A binder at this site has to cover nonpolar side chains on a helix and a neighboring strand while also accommodating the acidic and amide groups among them, which are costly to strip of water unless they find a new partner. The target is a STAS/SEC14 domain-containing protein from Gammaproteobacteria, and the binder is a nanobody. All structures and effects on binding described here come from computational prediction, with no laboratory measurement behind them.

Target sequence: MPRLGFAEYHLIEENIVHFITGEGAKLDIEQANTCLDVYRQLDRPLGILVDRSNAYSSSLEFIMMIAELKQIKALAVYVPNQRSAKVADSQKLFFPIPFQYFYEKDEAINWIKQHLD

Starting nanobody: QVQLQESGGGLEQPGGSLRLSCATSGVVSNLLMLGWYRQAPGKQRELVATFILDPVILYADFVEGRFTISRDNAKNTVYLQMNGLRPEDTAVYYCHAKIYDRLRDKKIHYWGQGTQVTVSS

Predicted complex (target, then binder):
Amino acid sequence: MPRLGFAEYHLIEENIVHFITGEGAKLDIEQANTCLDVYRQLDRPLGILVDRSNAYSSSLEFIMMIAELKQIKALAVYVPNQRSAKVADSQKLFFPIPFQYFYEKDEAINWIKQHLD
Amino acid sequence: QVQLQESGGGLEQPGGSLRLSCATSGVVSNLLMLGWYRQAPGKQRELVATFILDPVILYADFVEGRFTISRDNAKNTVYLQMNGLRPEDTAVYYCHAKIYDRLRDKKIHYWGQGTQVTVSS
């Protein structure tokens, strides 16, 4: 599957974006702008499922830019282990919207649906 | 005006393959999305795969790696390679383009007439 950049985007039920960080991805301002531009094209409220199965790094700038996007109504983070969970938990403080980590993707998706109109 | 013409639909067995083509014509500037939606009887039209803000690709999660979108800019054609077909893939598949029309200062959606894909055994 051809891709350029740092992540894959998959759409669940038309209103949940499954964002899968690529192995070794470095998420900074440029990557945040890409995410924001993609989400804006969908022209509707979205839930985001952030899939952190792969190793990656992110800047504070990336986190803050994502957290400011009003189009996102809920953000769930799928984490493969407790180390990743602790990182997600530390990032929760930057999000003014419903934000929660999960060890199971299906639970995350169901939780997001509860926050979408 | 943009015109979209699909071809390549048909009847296949589960596990089979089809390649859909969409020829595009007209002025295609400021292209925001170019790809495929589908609609099964009694269901709403849903995204399958699209180029969105070149070079990003967005796939529906149900594709599960079975379909691949590609394009040939020299032929003004976008393709959907469909492998591992399942009965639930049965639907009319529509080519879709979204452009920004600078003259009208608005975003416009264009749709093809659709091509039927039927998967049975």

Numbering runs sequentially along each chain, without an antibody scheme. Substitutions are always in the nanobody, and each mutant is built on and compared with the best design so far.

In the starting model, the nanobody's CDR2 spans the target's strand (Tyr9 to Ile12) and helix (around Asp37 to Leu42). Nanobody Tyr59 and Asp61 form backbone hydrogen bonds with the strand, while CDR3 residues Lys98 and Lys107 reach target Asp43, just past the helix.

The first mutant is Ile57Phe, at a CDR2 residue that only grazes target Pro2 and Tyr9. It is predicted to be neutral, and the starting design stays. Phe57 merely brushes target Tyr9, so the larger ring seems to find little extra surface to cover.

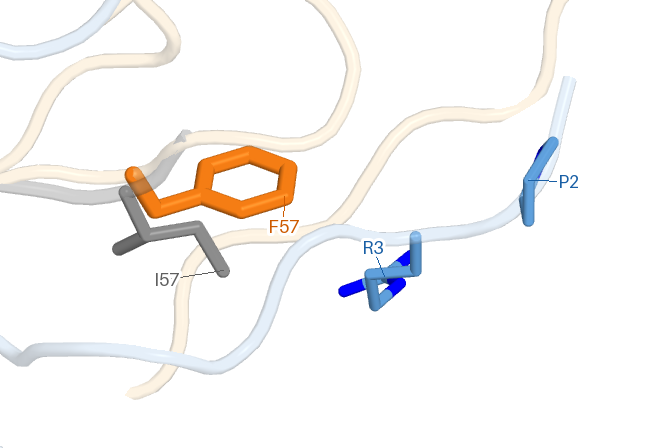
Ile57Phe near target Pro2 and Arg3, with the old side chain in gray, the new one in orange and target residues in blue. Only one of the repeated predictions is pictured each time, with dashes for its possible hydrogen bonds; a bond that most other predictions lack is treated as absent in the text.

Val56Ile and Ile57Leu are made together in CDR2. Val56 rests against target Tyr9 and Val38, and Ile57 lies at the edge of the interface. Predicted affinity increases, and this becomes the best design so far. Ile56 keeps the same partners, and Leu57 lightly touches target Tyr9. The added carbon at position 56 may fill the space between strand and helix more snugly, but either substitution could be responsible.

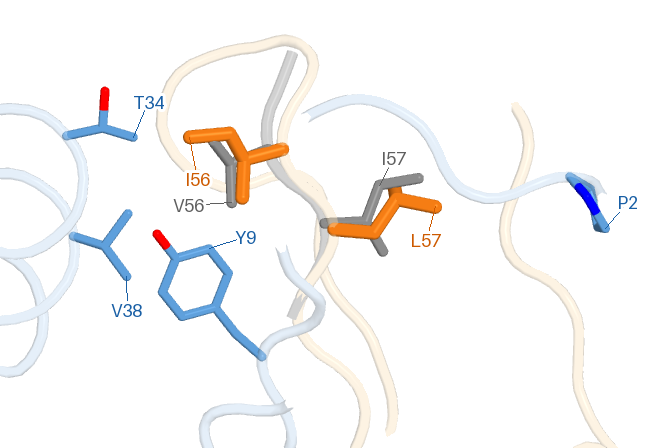
Val56Ile and Ile57Leu with target Pro2, Tyr9, Thr34 and Val38.

Asp54Gly removes a CDR2 carboxylate that has no consistent contact with the target. The mutant ranks about level and is not kept. Gly54 makes no lasting contact either, and small packing shifts elsewhere appear to add up to little.

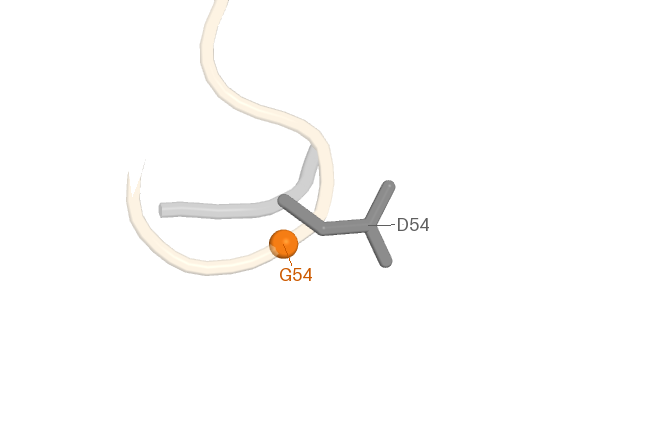
Asp54Gly, with no target residue close enough to be drawn.

Ile52Asp changes a CDR2 residue that sits against Val38 and Gln41 on the target helix. The mutant scores far below the best design so far. No reliable binding pose emerges, so its contacts cannot be read. A likely explanation is that aspartate gives up nonpolar packing and puts a charge against target Val38, where nothing compensates for the loss of water.

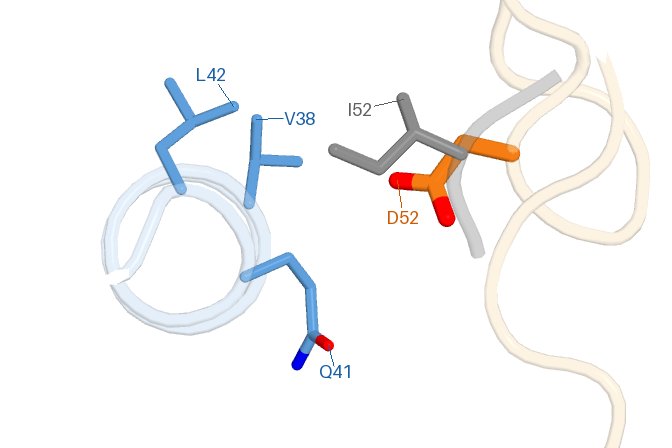
Ile52Asp overlaid on the earlier design's pose, with target Val38, Gln41 and Leu42.

In CDR1, Leu32Val shortens a side chain that is now only in slight contact with target Gln41. Predicted affinity is essentially unchanged, and Leu32 stays. Val32 packs against that glutamine, and nanobody Lys107 gains a salt bridge to target Asp43, without any clear net benefit. A smaller aliphatic residue appears to be tolerated here.

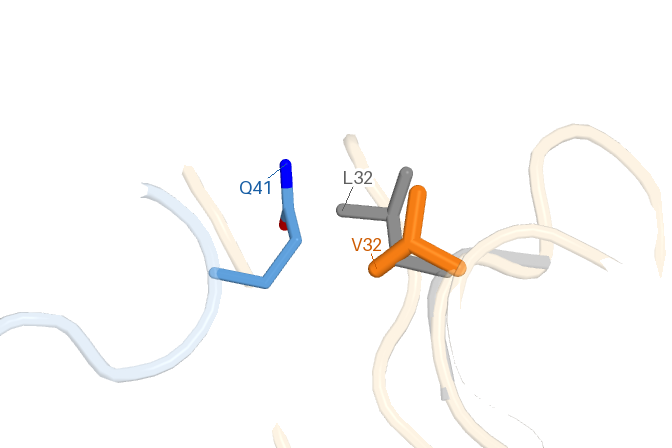
Leu32Val beside target Gln41.

The next mutant combines Ile56His with Lys98Ser. Ile56 lies on target Tyr9 and Val38, while Lys98 hydrogen-bonds to the backbone and side chain of target Gln41 and forms a salt bridge with Asp43. The pair is predicted to be deleterious. His56 trades its former partners for target Thr34, and Ser98 has no stable contact. Nanobody Lys107 picks up the Gln41 backbone and Asp43 on the target, but this does not rescue the design. Lost nonpolar packing, the missing lysine or both could account for the decline.

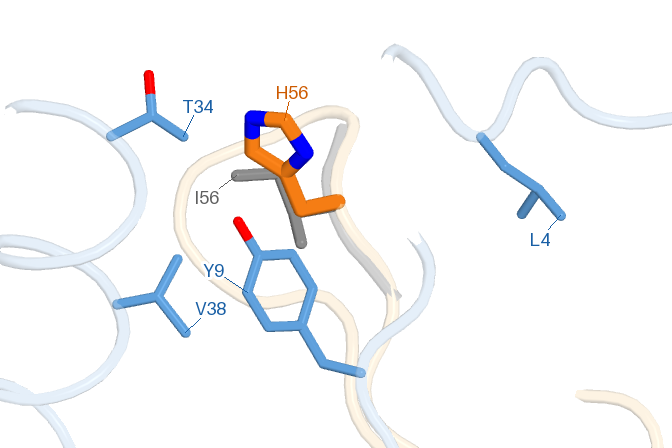
Ile56His with target Leu4, Tyr9, Thr34 and Val38.

Leu32Trp and Ile52Leu both alter residues facing the target helix, where Leu32 skims Gln41 and Ile52 contacts Val38 and Gln41. This mutant ranks far worse, and the model cannot place it on the target with confidence. The bulky indole may crowd the helix, or leucine's different branching may fit poorly at position 52. The two effects cannot be separated.

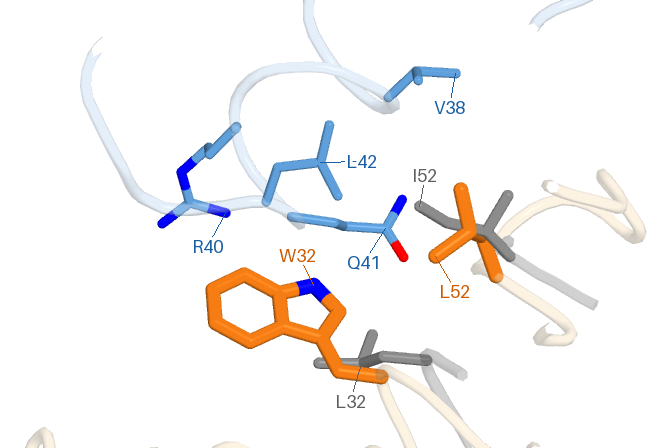
Leu32Trp and Ile52Leu with target Val38, Arg40, Gln41 and Leu42.

Leu32Ile is paired with Leu58Arg. Leu32 has only its light contact with target Gln41, whereas Leu58 in CDR2 lies along target Tyr9, His10 and Leu11. Predicted affinity decreases sharply, and the docking is too uncertain to interpret. Since valine is tolerated at position 32, suspicion falls mainly on Arg58, which would bring a long, charged side chain into a largely nonpolar spot. Neither substitution is tested alone, however.

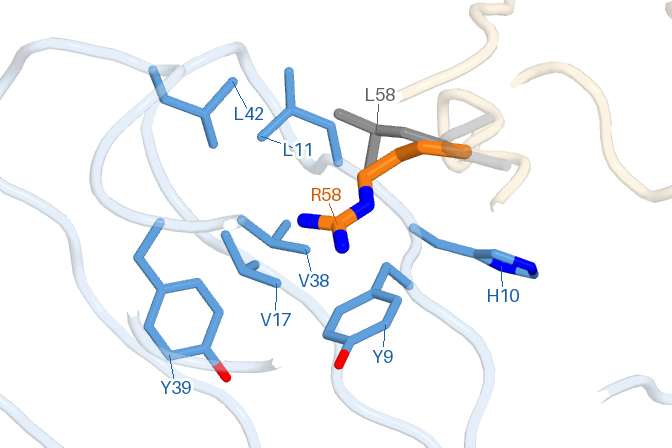
Leu58Arg overlaid on the earlier design's pose, among target residues including Tyr9, His10, Leu11, Val38 and Leu42.

Leu53Trp enlarges a CDR2 residue that touches Asp37, Val38 and Gln41 on the target helix. It scores below the best design so far. Of those partners, Trp53 retains only Asp37, although nanobody Met33, Ile56 and Leu58 gain contacts with target Gln41, Thr34 and Leu42, respectively. The rigid ring probably fits the helix less well than leucine, and it offers no countercharge to the aspartate.

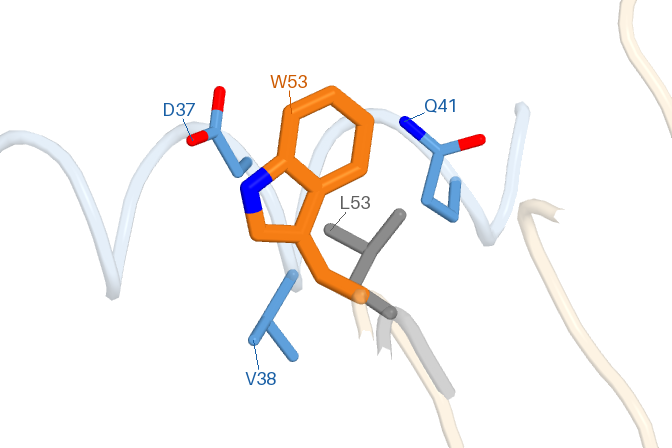
Leu53Trp with target Asp37, Val38 and Gln41.

Leu53Lys replaces the same leucine, again starting from its contacts with target Asp37, Val38 and Gln41. The substitution is predicted to be beneficial and is carried forward. Lys53 lies against target Asp37 and forms a salt bridge with it. Nanobody Met33, Ile56 and Leu58 gain the same contacts as in the tryptophan mutant, so the charge pair is the more plausible source of the improvement. Lysine suits such a position because its flexible hydrocarbon stem can pack while its tip meets the carboxylate.

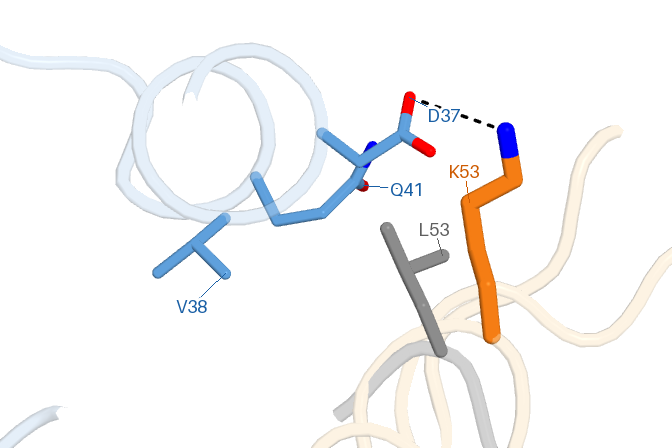
Leu53Lys with target Asp37, Val38 and Gln41.

Lys53His then exchanges the residue paired with target Asp37 for an imidazole. The mutant ranks worse, so lysine stays. His53 touches target Thr34 and Asp37 and hydrogen-bonds to the latter, but the salt bridge is gone, as is the backbone bond from nanobody Tyr59 to target Tyr9. A shorter, mostly uncharged side chain seems a poorer match for the acid.

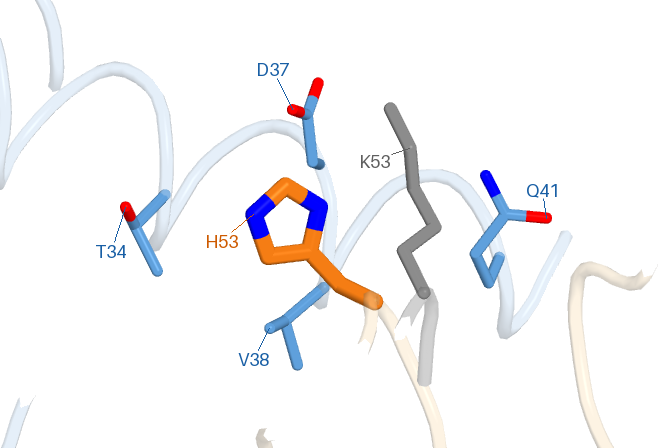
Lys53His with target Thr34, Asp37, Val38 and Gln41.

Ile56Ala comes together with Leu57Arg. At this stage Ile56 contacts target Tyr9, Thr34 and Val38, and Leu57 just reaches Tyr9. Predicted affinity decreases. Ala56 only grazes the isoleucine's former partners, and Arg57 rests on target Leu4. In the nanobody framework, Leu47 loses both its packing against target Leu11 and its backbone hydrogen bond to Glu14. Alanine may be too small to fill its place, though arginine could also shift how the nanobody sits.

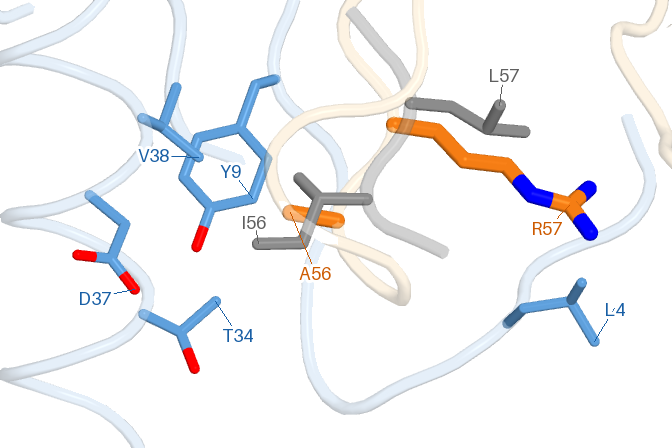
Ile56Ala and Leu57Arg with target Leu4, Tyr9, Thr34, Asp37 and Val38.

Leu58Phe and Tyr59Leu change the part of CDR2 that runs along the target strand. Leu58 packs against target Tyr9, His10 and Leu42, and the backbone of Tyr59 bonds to target Tyr9 and Leu11. The combination is predicted to be strongly deleterious, with no dependable model of the complex. Leucine can in principle make the same backbone bonds as tyrosine, so the cause may be crowding by Phe58 or the loss of a tyrosine ring that supports the nanobody's own structure.

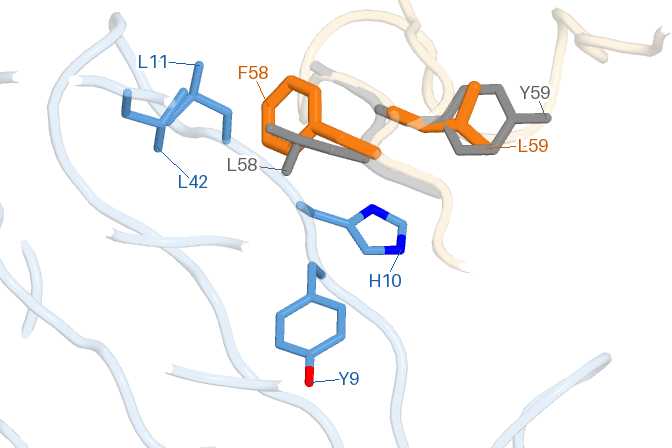
Leu58Phe and Tyr59Leu overlaid on the earlier design's pose, with target Tyr9, His10, Leu11 and Leu42.

Asp54Gly returns, this time with Lys107Asn. Asp54 still has no regular partner on the target, and Lys107 is only marginally in contact with target Asp43. The mutant scores above the best design so far, and both substitutions are kept. Neither new residue touches the target consistently, and nanobody Ile56 loses its packing on target Val38, so the contacts do not explain the gain. Asp54Gly alone was neutral before Lys53 was present, which leaves the credit unresolved.

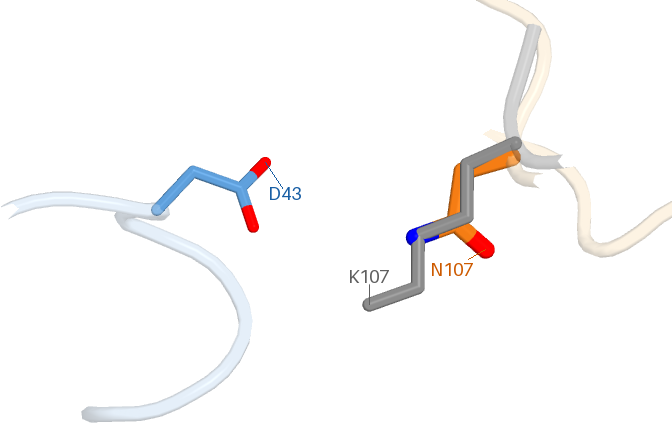
Lys107Asn near target Asp43.

Ile56Val and Asn107Lys restore two starting residues. Ile56 currently sits on target Tyr9 and Thr34, and Asn107 has no persistent contact. The pair is predicted to be neutral and is not adopted. Val56 keeps the same partners, Lys107 stays clear of the target, and nanobody Ile52 loses contact with target Gln41. Unless the two effects cancel, neither isoleucine at 56 nor asparagine at 107 is essential in this background.

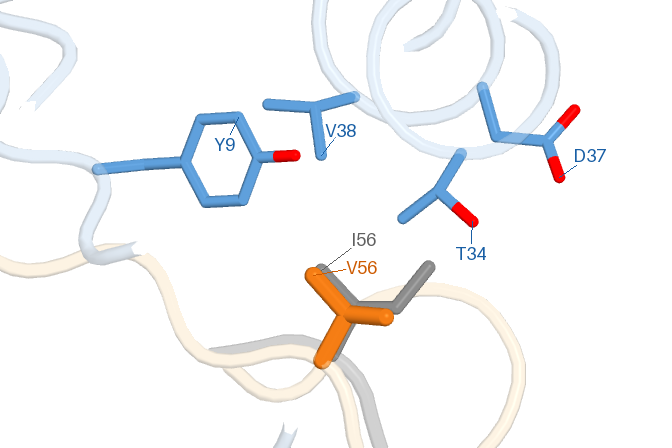
Ile56Val with target Tyr9, Thr34, Asp37 and Val38.

Lys53Gly and Leu57Ile alter the lysine bridging to target Asp37 and the leucine that brushes target Tyr9. The mutant falls far below the best design so far in the ranking. Gly53 makes no sustained contact, while Ile57 touches Tyr9 as lightly as leucine did. Losing both the salt bridge and the packing at position 53 is the likelier cause, and consecutive glycines at 53 and 54 may loosen the loop, but a contribution from Ile57 is not excluded.

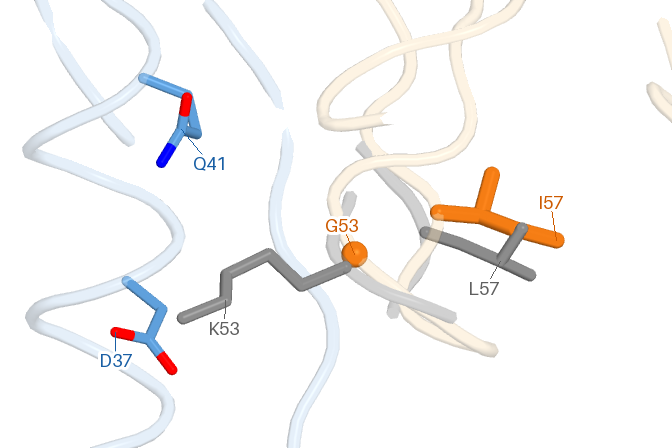
Lys53Gly and Leu57Ile with target Asp37 and Gln41.

The best design overall carries Leu53Lys, Asp54Gly, Val56Ile, Ile57Leu and Lys107Asn. It ranks far better than the starting nanobody, and its interface is predicted with confidence.

Final nanobody: QVQLQESGGGLEQPGGSLRLSCATSGVVSNLLMLGWYRQAPGKQRELVATFIKGPILLYADFVEGRFTISRDNAKNTVYLQMNGLRPEDTAVYYCHAKIYDRLRDKNIHYWGQGTQVTVSS

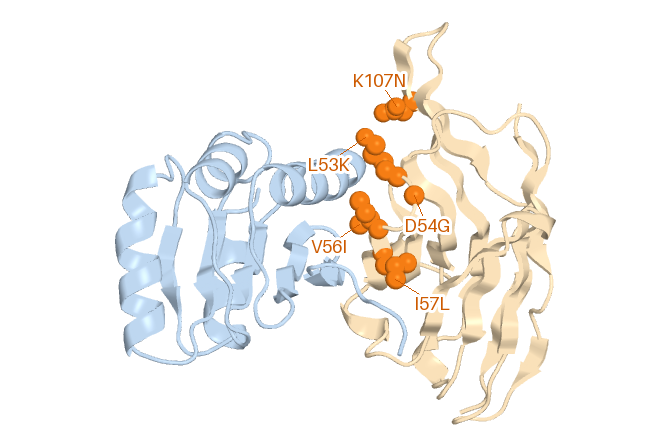
The whole final complex, with the target in pale blue, the nanobody in pale orange and the side chains that differ from the start as orange spheres.

For this target, the predictions favor a binder that pairs its backbone with the strand, covers the adjoining helix with moderately sized aliphatic side chains and meets the helix-side acids with lysines. Nanobody Tyr59 and Asp61 supply the backbone bonds to target Tyr9 and Leu11, supported by Leu47 against target Leu11 and Glu14. The nonpolar center consists of nanobody Ile52 on target Val38 and Gln41, Leu58 on target Tyr9, His10 and Leu42, and isoleucine or valine at 56 on target Tyr9 and Thr34. Nanobody Leu32 and Met33 also lie against target Gln41.

The clearest single gain in predicted affinity comes from lysine at nanobody position 53, opposite target Asp37, where leucine, tryptophan and histidine all do less well. Nanobody Lys98 plays a similar role at target Gln41 and Asp43, though it is never changed alone. Nanobody positions 54, 57 and 107 make little direct contact, and their preferences are less certain.

The predictions argue most directly against aspartate at nanobody position 52 and tryptophan or histidine at 53. With the caveat that the evidence comes from paired substitutions, they also disfavor glycine at 53, alanine or histidine at 56, serine at 98, and bulky or charged replacements for Leu58.